# Reading a nanobody interface on HspR, one change at a time

The target is HspR, a bacterial MerR-family transcriptional regulator that represses heat shock genes. The binder is a 122-residue nanobody.

Target sequence (HspR): MSHPIEYYEPVFTIGTIAKKIGVAVQTIRMYEQEGLIIPYKTETGRRMYSLFDLDRLACIRRMITEEGINIQGIKRIFSFIPCWEFKGGLDNDCLSCPAYYDALGPCWSLRNKGEKCLTEDCRQCEVYRLDFHCNKLKSVIFGHDDKHKEQK

Starting nanobody: QVQLVETGGGLVQAGGSLRLSCAASGNIFRPTLVGWYRQAPGKQRELVAAILRSGVIIYADSVQGRFTISRDNAKNAVYLQMNSLTPEDTAVYFCNAIYYKSEPSPDIETYWGQGTQVTVSS

This is the structural model for those sequences.
Amino acid sequence: MSHPIEYYEPVFTIGTIAKKIGVAVQTIRMYEQEGLIIPYKTETGRRMYSLFDLDRLACIRRMITEEGINIQGIKRIFSFIPCWEFKGGLDNDCLSCPAYYDALGPCWSLRNKGEKCLTEDCRQCEVYRLDFHCNKLKSVIFGHDDKHKEQK
Amino acid sequence: QVQLVETGGGLVQAGGSLRLSCAASGNIFRPTLVGWYRQAPGKQRELVAAILRSGVIIYADSVQGRFTISRDNAKNAVYLQMNSLTPEDTAVYFCNAIYYKSEPSPDIETYWGQGTQVTVSS
């Protein structure tokens, strides 16, 4: 069966992803441990990755290798994502959530999230799946679109 | 609204080369994925090559080393240079692009060109 590979479909193994990005497998595992990426895990615990994961990892690599931002800096940048704006607005659950008031890393890496997010599959969450290409980080963090010419 | 237009197909002898072009219209500065698929008679459409927004490039195993995908951002164009062609490469080649519907939302939209015929004679 041949069909277009869906952008979010997890089809690559960790070895394949590491080769395509040009890093060791252990680097990919360290990024997971630091909360920069959430792999899809099969029922047997095997890690699988999508085309979206490839783009995300490439953006992280560019931040590190070309922009000089270390991993802690990337985590801090991700901590500024206004997750409540993508999850239906601020409510009392959000106001008491560390993601809102003081977390130093991304909301998907927090263990003590507000109740509405505590049981959510963060890999599938709109917040995690937001466009993290380097050109779009400002749009994600500050909530504005760049103007695009859609007419000729 | 994105329109994709392929050019460069045609008839070529085995061992020859062709260069396919895909021009996109509209505000499509950086697709999430742009690439080429092909469909031979009686077969299903298969991925040939793709470029992700990040610049990562993917090739089908059957074309690795013979085909080269590239893009020209100034012209909103993607190219497929096809070398060392064999009759097994005969197919309709389709340009494909994937875009975010409304950035920064992660929802995507997929566009296809009409296809261009490549025929490789023995």

Numbering runs sequentially along each chain, so it is not a standard antibody scheme. Every structure and effect here is computed from a structure prediction model's view of the interface; nothing has been confirmed by experiment.

The site on HspR mixes three characters. Leu51, Leu54 and Ala58 form a greasy helical stretch, with Lys19, Lys20 and Ile21 nearby. Tyr7 and Tyr8 offer aromatic surface. Acidic residues are scattered throughout: Asp55, Glu85, Glu126, Asp131 and Asp146. In the starting model, the nanobody's CDR2 covers the greasy stretch, while CDR3 runs past Tyr8, Phe86, Glu126 and Asp131.

Each round tests changes on the template, meaning the best design so far. Changes enter the template only when the prediction improves.

## Round 1: positions 29, 100 and 103

Should Phe29→Ala/Tyr100→Arg/Glu103→Pro be considered a gain-of-binding variant? Yes, it is predicted to gain binding, and all three changes enter the template.

In CDR3, Tyr100 only packs against the target's Asp131. Arg100 forms a salt bridge with that aspartate, and its side chain hydrogen-bonds to Tyr8 and to the backbone of Arg129. Glu103 gives up a salt bridge with the target's Lys136, but it also sat near Asp131, a like charge; Pro103 touches that area only lightly. In CDR1, Ala29 picks up contact with Lys147. Placing a positive charge beside Asp131 probably helps, though the three changes are not separated.

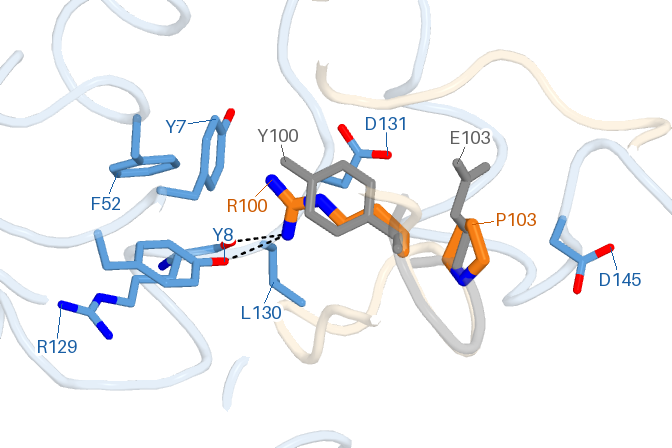
Close-up of Tyr100→Arg and Glu103→Pro, with target residues Tyr7, Tyr8, Phe52, Arg129, Leu130, Asp131 and Asp145; the old side chains are gray, the new ones orange and the target blue. Only one of the repeated predictions is pictured each time, with dashes for its possible hydrogen bonds; the text counts only contacts that most of the models share.

## Round 2: positions 52, 100 and 104

How would you classify Leu52→Glu/Arg100→Trp/Pro104→Trp: affinity-enhancing, affinity-reducing or neutral toward the target? It is predicted to be strongly affinity-reducing, so the template stays.

The model gives no trustworthy placement for this variant, so its new contacts can't be read. What is at stake is clearer. Leu52, in CDR2, packs on the target's Leu51, Leu54 and Asp55; Arg100 holds Asp131; Pro104 packs on Phe86, Leu130, Val140 and Gly143. One likely problem is Glu52, which would put a negative charge among greasy residues and near Asp55.

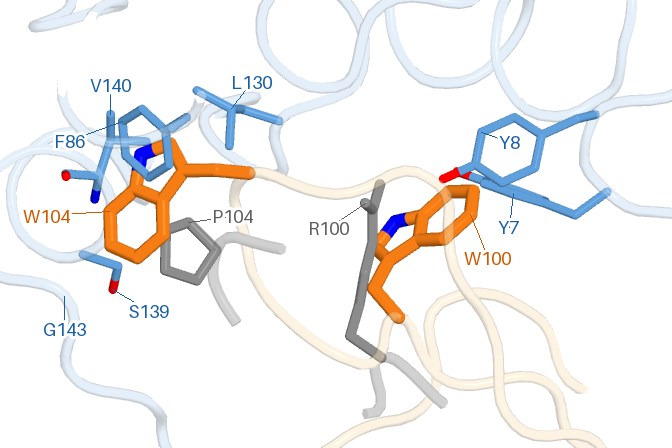
Close-up of Arg100→Trp and Pro104→Trp, laid onto the earlier design's pose, with target residues Tyr7, Tyr8, Phe86, Leu130, Ser139, Val140 and Gly143.

## Round 3: positions 98 and 100

Is Ile98→Leu/Arg100→Tyr predicted to strengthen or weaken binding to the target? It is predicted to weaken it greatly, and neither change is kept.

Tyr100 still packs on the target's Asp131, but the salt bridge and the hydrogen bonds to Tyr8 and the Arg129 backbone are gone. Leu98, also in CDR3, packs on Tyr7 more fully than Ile98 did. That gain evidently doesn't compensate. The likeliest reason is the lost positive charge at 100, although Leu98 could contribute.

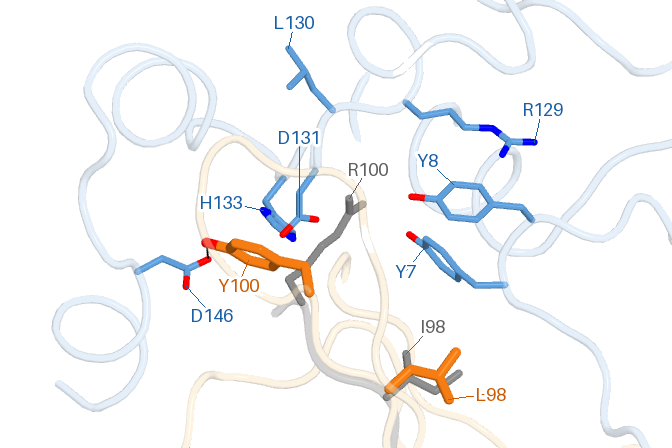
Close-up of Arg100→Tyr and Ile98→Leu, with target residues Tyr7, Tyr8, Arg129, Leu130, Asp131, His133 and Asp146.

## Round 4: positions 28 and 104

Does Ile28→Ser/Pro104→Phe improve, impair or maintain binding? It likely maintains it, by this prediction, and the template is unchanged.

Ser28, in CDR1, loses Ile28's packing on the target's Gln151. Phe104 trades Phe86, Leu130 and Val140 for Ser139 and His144, keeps Gly143, and loses a backbone-to-backbone hydrogen bond with Asp131. Ile108 moves from Tyr8 to Tyr7. The contacts are reshuffled, and gains and losses may simply offset each other.

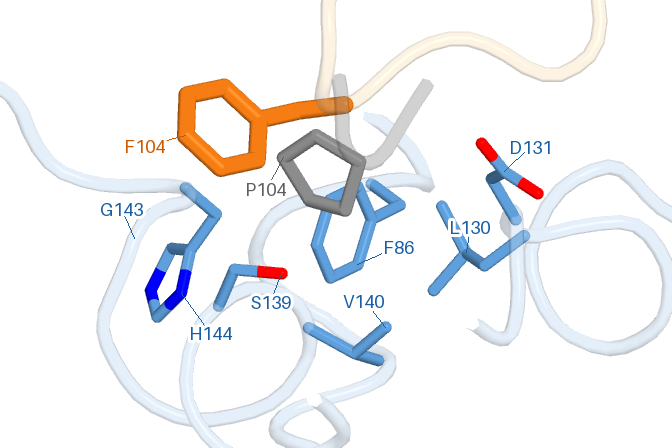
Close-up of Pro104→Phe, with target residues Phe86, Leu130, Asp131, Ser139, Val140, Gly143 and His144.

## Round 5: positions 54, 98 and 103

I'm curious whether Ser54→Val/Ile98→Trp/Pro103→Arg leaves the target bound more firmly than the template does. No, far less firmly, according to the prediction, so the template stands.

Again the model settles on no reliable placement. In the template, Ser54 in CDR2 hydrogen-bonds to the target's Asp55 through both its backbone and its side chain, whereas Ile98 and Pro103 make only light contacts. Valine cannot replace the side-chain hydrogen bond, which may matter, but nothing here separates it from the other two changes.

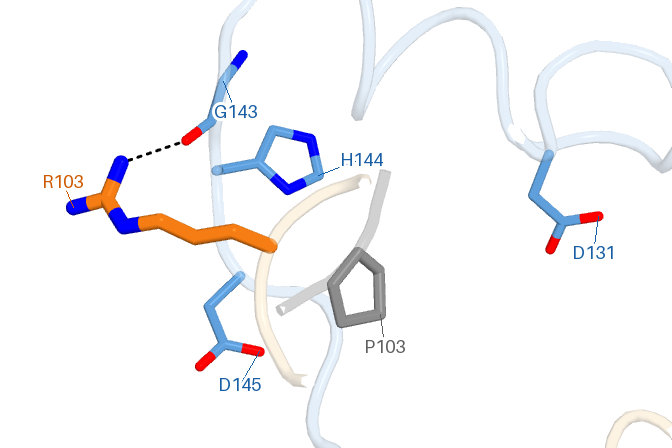
Close-up of Pro103→Arg, with target residues Asp131, Gly143, His144 and Asp145.

## Round 6: positions 56 and 104

Should Val56→Phe/Pro104→Arg be considered a gain-of-binding variant? Yes, binding is predicted to improve, and both changes enter the template.

Val56, in CDR2, packs only on the target's Leu54. Phe56 reaches Lys20, Ile21 and Ala58 as well. Arg104 forms a salt bridge with Glu85, packs on Phe86 and Gly143, and hydrogen-bonds through its side chain to the backbone of Val140 and Ile141. It gives up Pro104's backbone link to Asp131. A larger greasy side chain at 56 and a positive charge at 104 both suit their neighbors, but their shares of the gain are unknown.

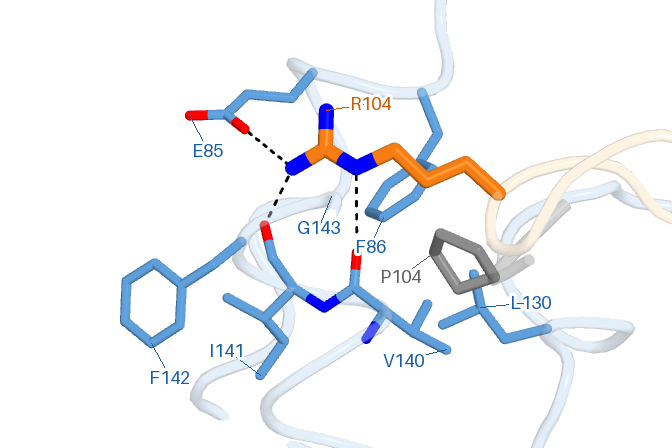
Close-up of Pro104→Arg, with target residues Glu85, Phe86, Leu130, Val140, Ile141, Phe142 and Gly143.

## Round 7: positions 54, 56 and 98

Would you class Ser54→Ala/Phe56→Tyr/Ile98→Val as affinity-enhancing, affinity-reducing or neutral? The prediction says affinity-reducing, and the template is kept.

Ala54 loses the hydrogen bonds to the target's Asp55 and Arg62 and packs on Ala58 instead. Tyr56 gains side-chain hydrogen bonds to the backbone of Lys20 and Ile21 but no longer packs on Leu54. Val98 packs on Tyr7. With gains and losses on both sides, the contacts don't settle which change costs the most.

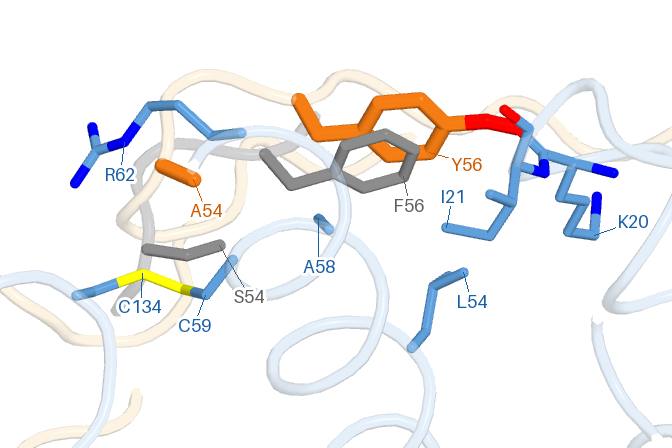
Close-up of Phe56→Tyr and Ser54→Ala, with target residues Lys20, Ile21, Leu54, Ala58, Cys59, Arg62 and Cys134.

## Round 8: positions 56 and 59

Is Phe56→Asp/Tyr59→Arg predicted to strengthen or weaken binding? It is predicted to weaken it, so neither change carries forward.

Asp56 keeps only Leu54 of the four target residues that Phe56 covers. Arg59, also in CDR2, loses Tyr59's light touch on Lys20. A small, charged side chain is probably a poor match for the greasy surface under position 56, though Arg59 may add to the loss.

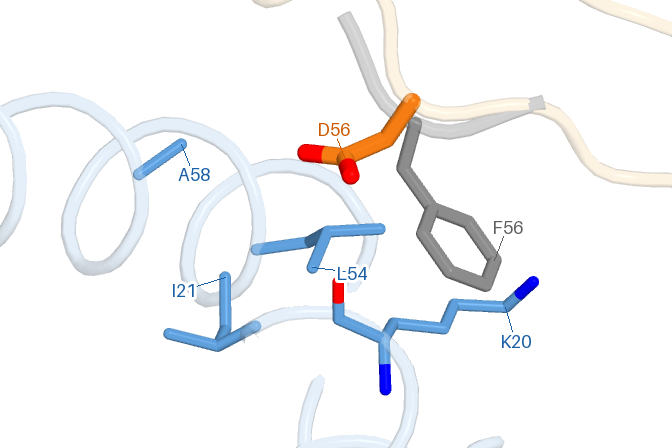
Close-up of Phe56→Asp, with the old binder laid onto the new pose and target residues Lys20, Ile21, Leu54 and Ala58.

## Round 9: positions 59 and 104

Does Tyr59→Leu/Arg104→Tyr improve, impair or maintain binding? It likely impairs it, on this prediction, and the template stays as it was.

Tyr104 still packs on the target's Phe86 and Gly143, and its side chain hydrogen-bonds to the backbone of Ser139 and Gly143. What it cannot keep is the salt bridge with Glu85, a plausible cost of losing the charge. The pose also shifts, Leu59 makes no steady contact, and Ile58 drops away from Phe12 and Lys20, so the blame is shared.

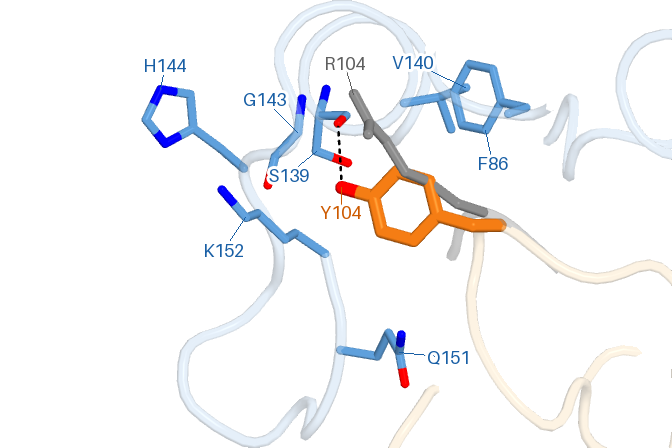
Close-up of Arg104→Tyr, with target residues Phe86, Ser139, Val140, Gly143, His144, Gln151 and Lys152.

## Round 10: positions 33 and 106

Does Leu33→Ile/Pro106→Tyr leave the target bound more firmly than the template does? No, it is predicted to bind far less firmly, and both changes are dropped.

The contacts don't explain this. Tyr106, in CDR3, keeps Pro106's backbone hydrogen bond to Tyr8 and its packing on Glu126 and Arg129. Ile33, in CDR1, packs on Tyr7 and Leu51 more fully than Leu33. The main recorded loss is Ile58's contact with Phe12. Tyrosine's bulk at 106 might be a strain, but that is only a suspicion.

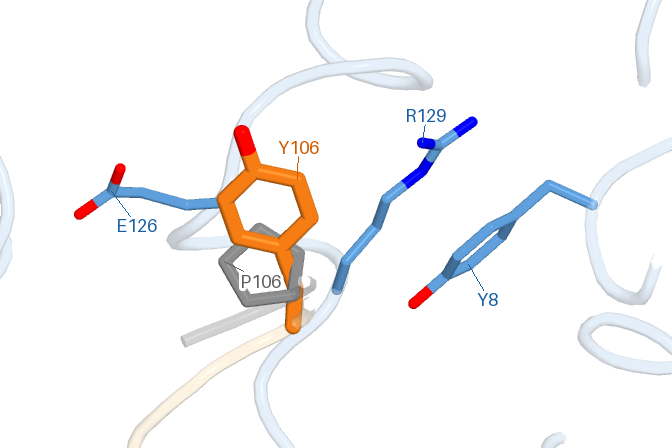
Close-up of Pro106→Tyr, with target residues Tyr8, Glu126 and Arg129.

## Round 11: positions 32, 53 and 54

Should Thr32→Ile/Arg53→Thr/Ser54→Leu be considered a gain-of-binding variant? No, it is predicted to lose a great deal of binding, and the template remains.

Arg53, in CDR2, forms salt bridges with the target's Asp131 and Asp146 and packs on His133; Thr53 barely reaches His133. Leu54 swaps hydrogen bonds to Asp55 and Arg62 for packing on Cys59. Ile32 still packs on Tyr7, as Thr32 did. Removing a positive charge from an acidic neighborhood is the likeliest cost, with Leu54 a possible partner.

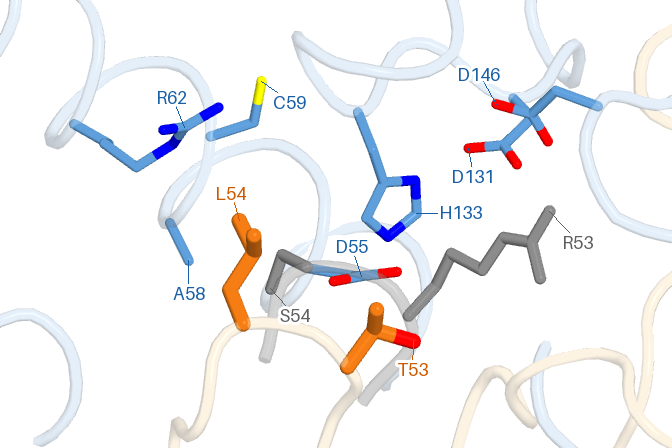
Close-up of Ser54→Leu and Arg53→Thr, with target residues Asp55, Ala58, Cys59, Arg62, Asp131, His133 and Asp146.

## Round 12: positions 52 and 106

How does Leu52→Phe/Pro106→Ser classify: affinity-enhancing, affinity-reducing or neutral? It is predicted to be affinity-enhancing, and both changes join the template.

Phe52 packs on the target's Leu51 and Asp55, where Leu52 had Leu54 and Asp55. Ser106 keeps the backbone hydrogen bond to Tyr8 and adds hydrogen bonds to Glu126 from both its backbone and its side chain. Meanwhile, Arg53 and Ser54 lose their hydrogen bonds to Asp55. A small polar residue beside Glu126 plausibly helps, but Phe52 may deserve part of the credit.

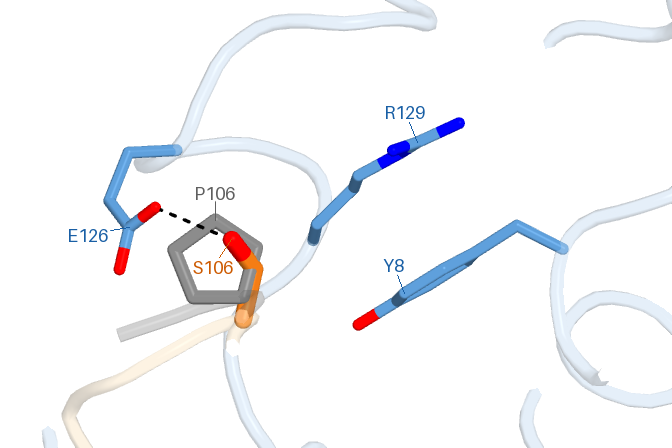
Close-up of Pro106→Ser, with target residues Tyr8, Glu126 and Arg129.

## Round 13: positions 32 and 58

Is Thr32→Val/Ile58→Phe predicted to strengthen or weaken binding? Neither; predicted binding stays about the same, and the template is unchanged.

Val32 packs on the target's Tyr7 just as Thr32 does. Phe58, in CDR2, keeps Lys20 but exchanges Leu54 for Phe12. Asp61 also gains a salt bridge with Lys20. One greasy side chain replaces another at 58, which fits a flat result.

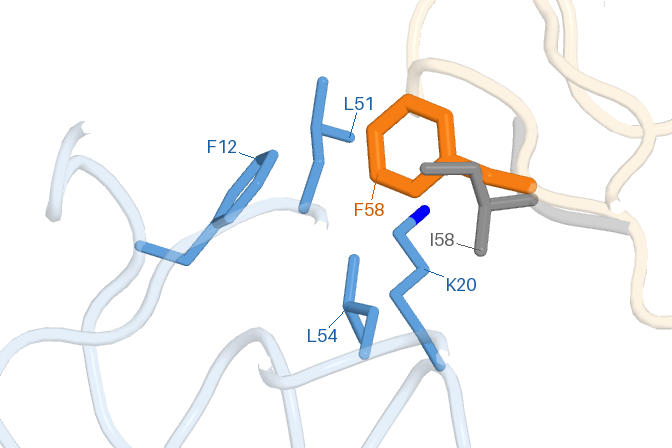
Close-up of Ile58→Phe, with target residues Phe12, Lys20, Leu51 and Leu54.

## Round 14: positions 32 and 108

Does Thr32→Val/Ile108→Leu improve, impair or maintain binding? It likely maintains it, as far as the prediction goes, so the template holds.

Val32 again stays on the target's Tyr7. Leu108, in CDR3, packs on both Tyr7 and Tyr8, where Ile108 packs on Tyr7 alone. The pose shifts, and Arg30 comes to pack on Asp146. Isoleucine and leucine are similar in size and greasiness, so a small effect is unsurprising.

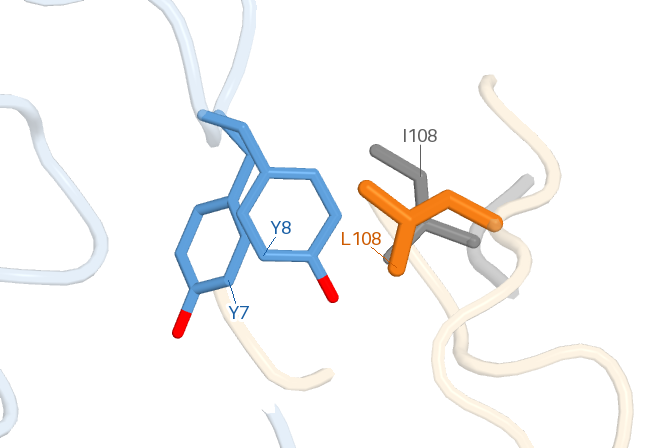
Close-up of Ile108→Leu, with target residues Tyr7 and Tyr8.

## Round 15: positions 33, 104 and 105

Does Leu33→Asp/Arg104→Pro/Ser105→Thr leave the target bound more firmly than the template does? No, far less firmly, by prediction, and none of the three is kept.

Asp33 gives up Leu33's packing on the target's Leu51 and sits near Asp55, a like charge. Pro104 keeps Phe86 but loses the salt bridge with Glu85 and the hydrogen bond to the Val140 backbone. Thr105 still makes only slight contact. Tyr37, in the framework, also loses its contacts with Pro4 and Ile5. Unfavorable charge at 33 and lost charge at 104 could both contribute.

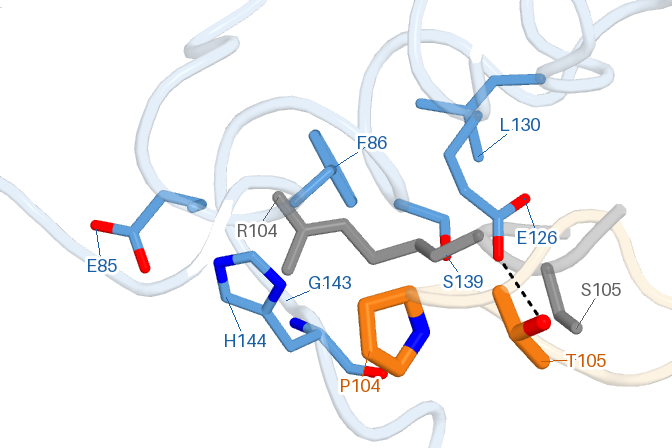
Close-up of Arg104→Pro and Ser105→Thr, with target residues Glu85, Phe86, Glu126, Leu130, Ser139, Gly143 and His144.

## The design that comes out on top

The best design is the template from Round 12, predicted to bind far better than the starting nanobody. It carries Phe29→Ala, Leu52→Phe, Val56→Phe, Tyr100→Arg, Glu103→Pro, Pro104→Arg and Pro106→Ser.

Final nanobody: QVQLVETGGGLVQAGGSLRLSCAASGNIARPTLVGWYRQAPGKQRELVAAIFRSGFIIYADSVQGRFTISRDNAKNAVYLQMNSLTPEDTAVYFCNAIYRKSPRSSDIETYWGQGTQVTVSS

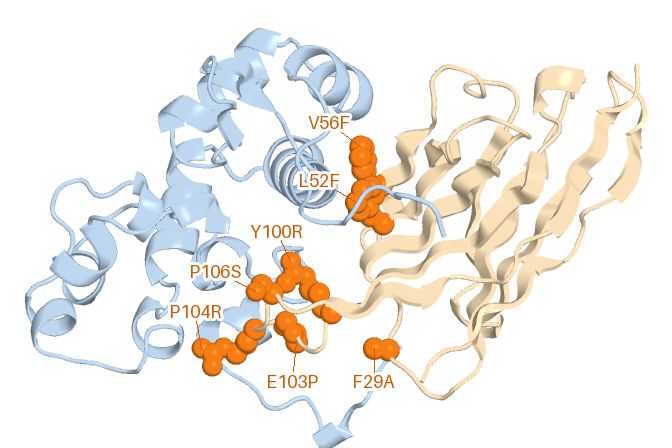
The whole final complex, with the target in pale blue, the binder in pale orange and the side chains that differ from the start shown as orange spheres.

## What this target wants from a binder

The predictions favor greasy side chains in CDR2 facing HspR's Leu51–Ala58 helix. Phenylalanine at 52 and 56 belongs to the best design, while variants with an acid at either position fare worse. Position 58 appears to accept isoleucine or phenylalanine.

They also favor positive charge near the target's acids: Arg100 by Asp131, Arg104 by Glu85, and probably Arg53 by Asp131 and Asp146. Every variant that replaces one of these arginines is predicted to be weaker, though always alongside other changes.

At 106, small and polar serine looks better than proline beside Glu126, and tyrosine appears in a much weaker variant. Ser54 is best left alone: valine, alanine and leucine all appear in weaker variants, though the best design does without its hydrogen bonds to Asp55, so the reason is unclear. Positions 32 and 108, against Tyr7, tolerate modest greasy swaps.

What to avoid, on these predictions, is negative charge near Asp55 and the greasy helix, and the loss of arginines that face acids. Because nearly every lesson comes from changes made together, the natural next step is to test them singly.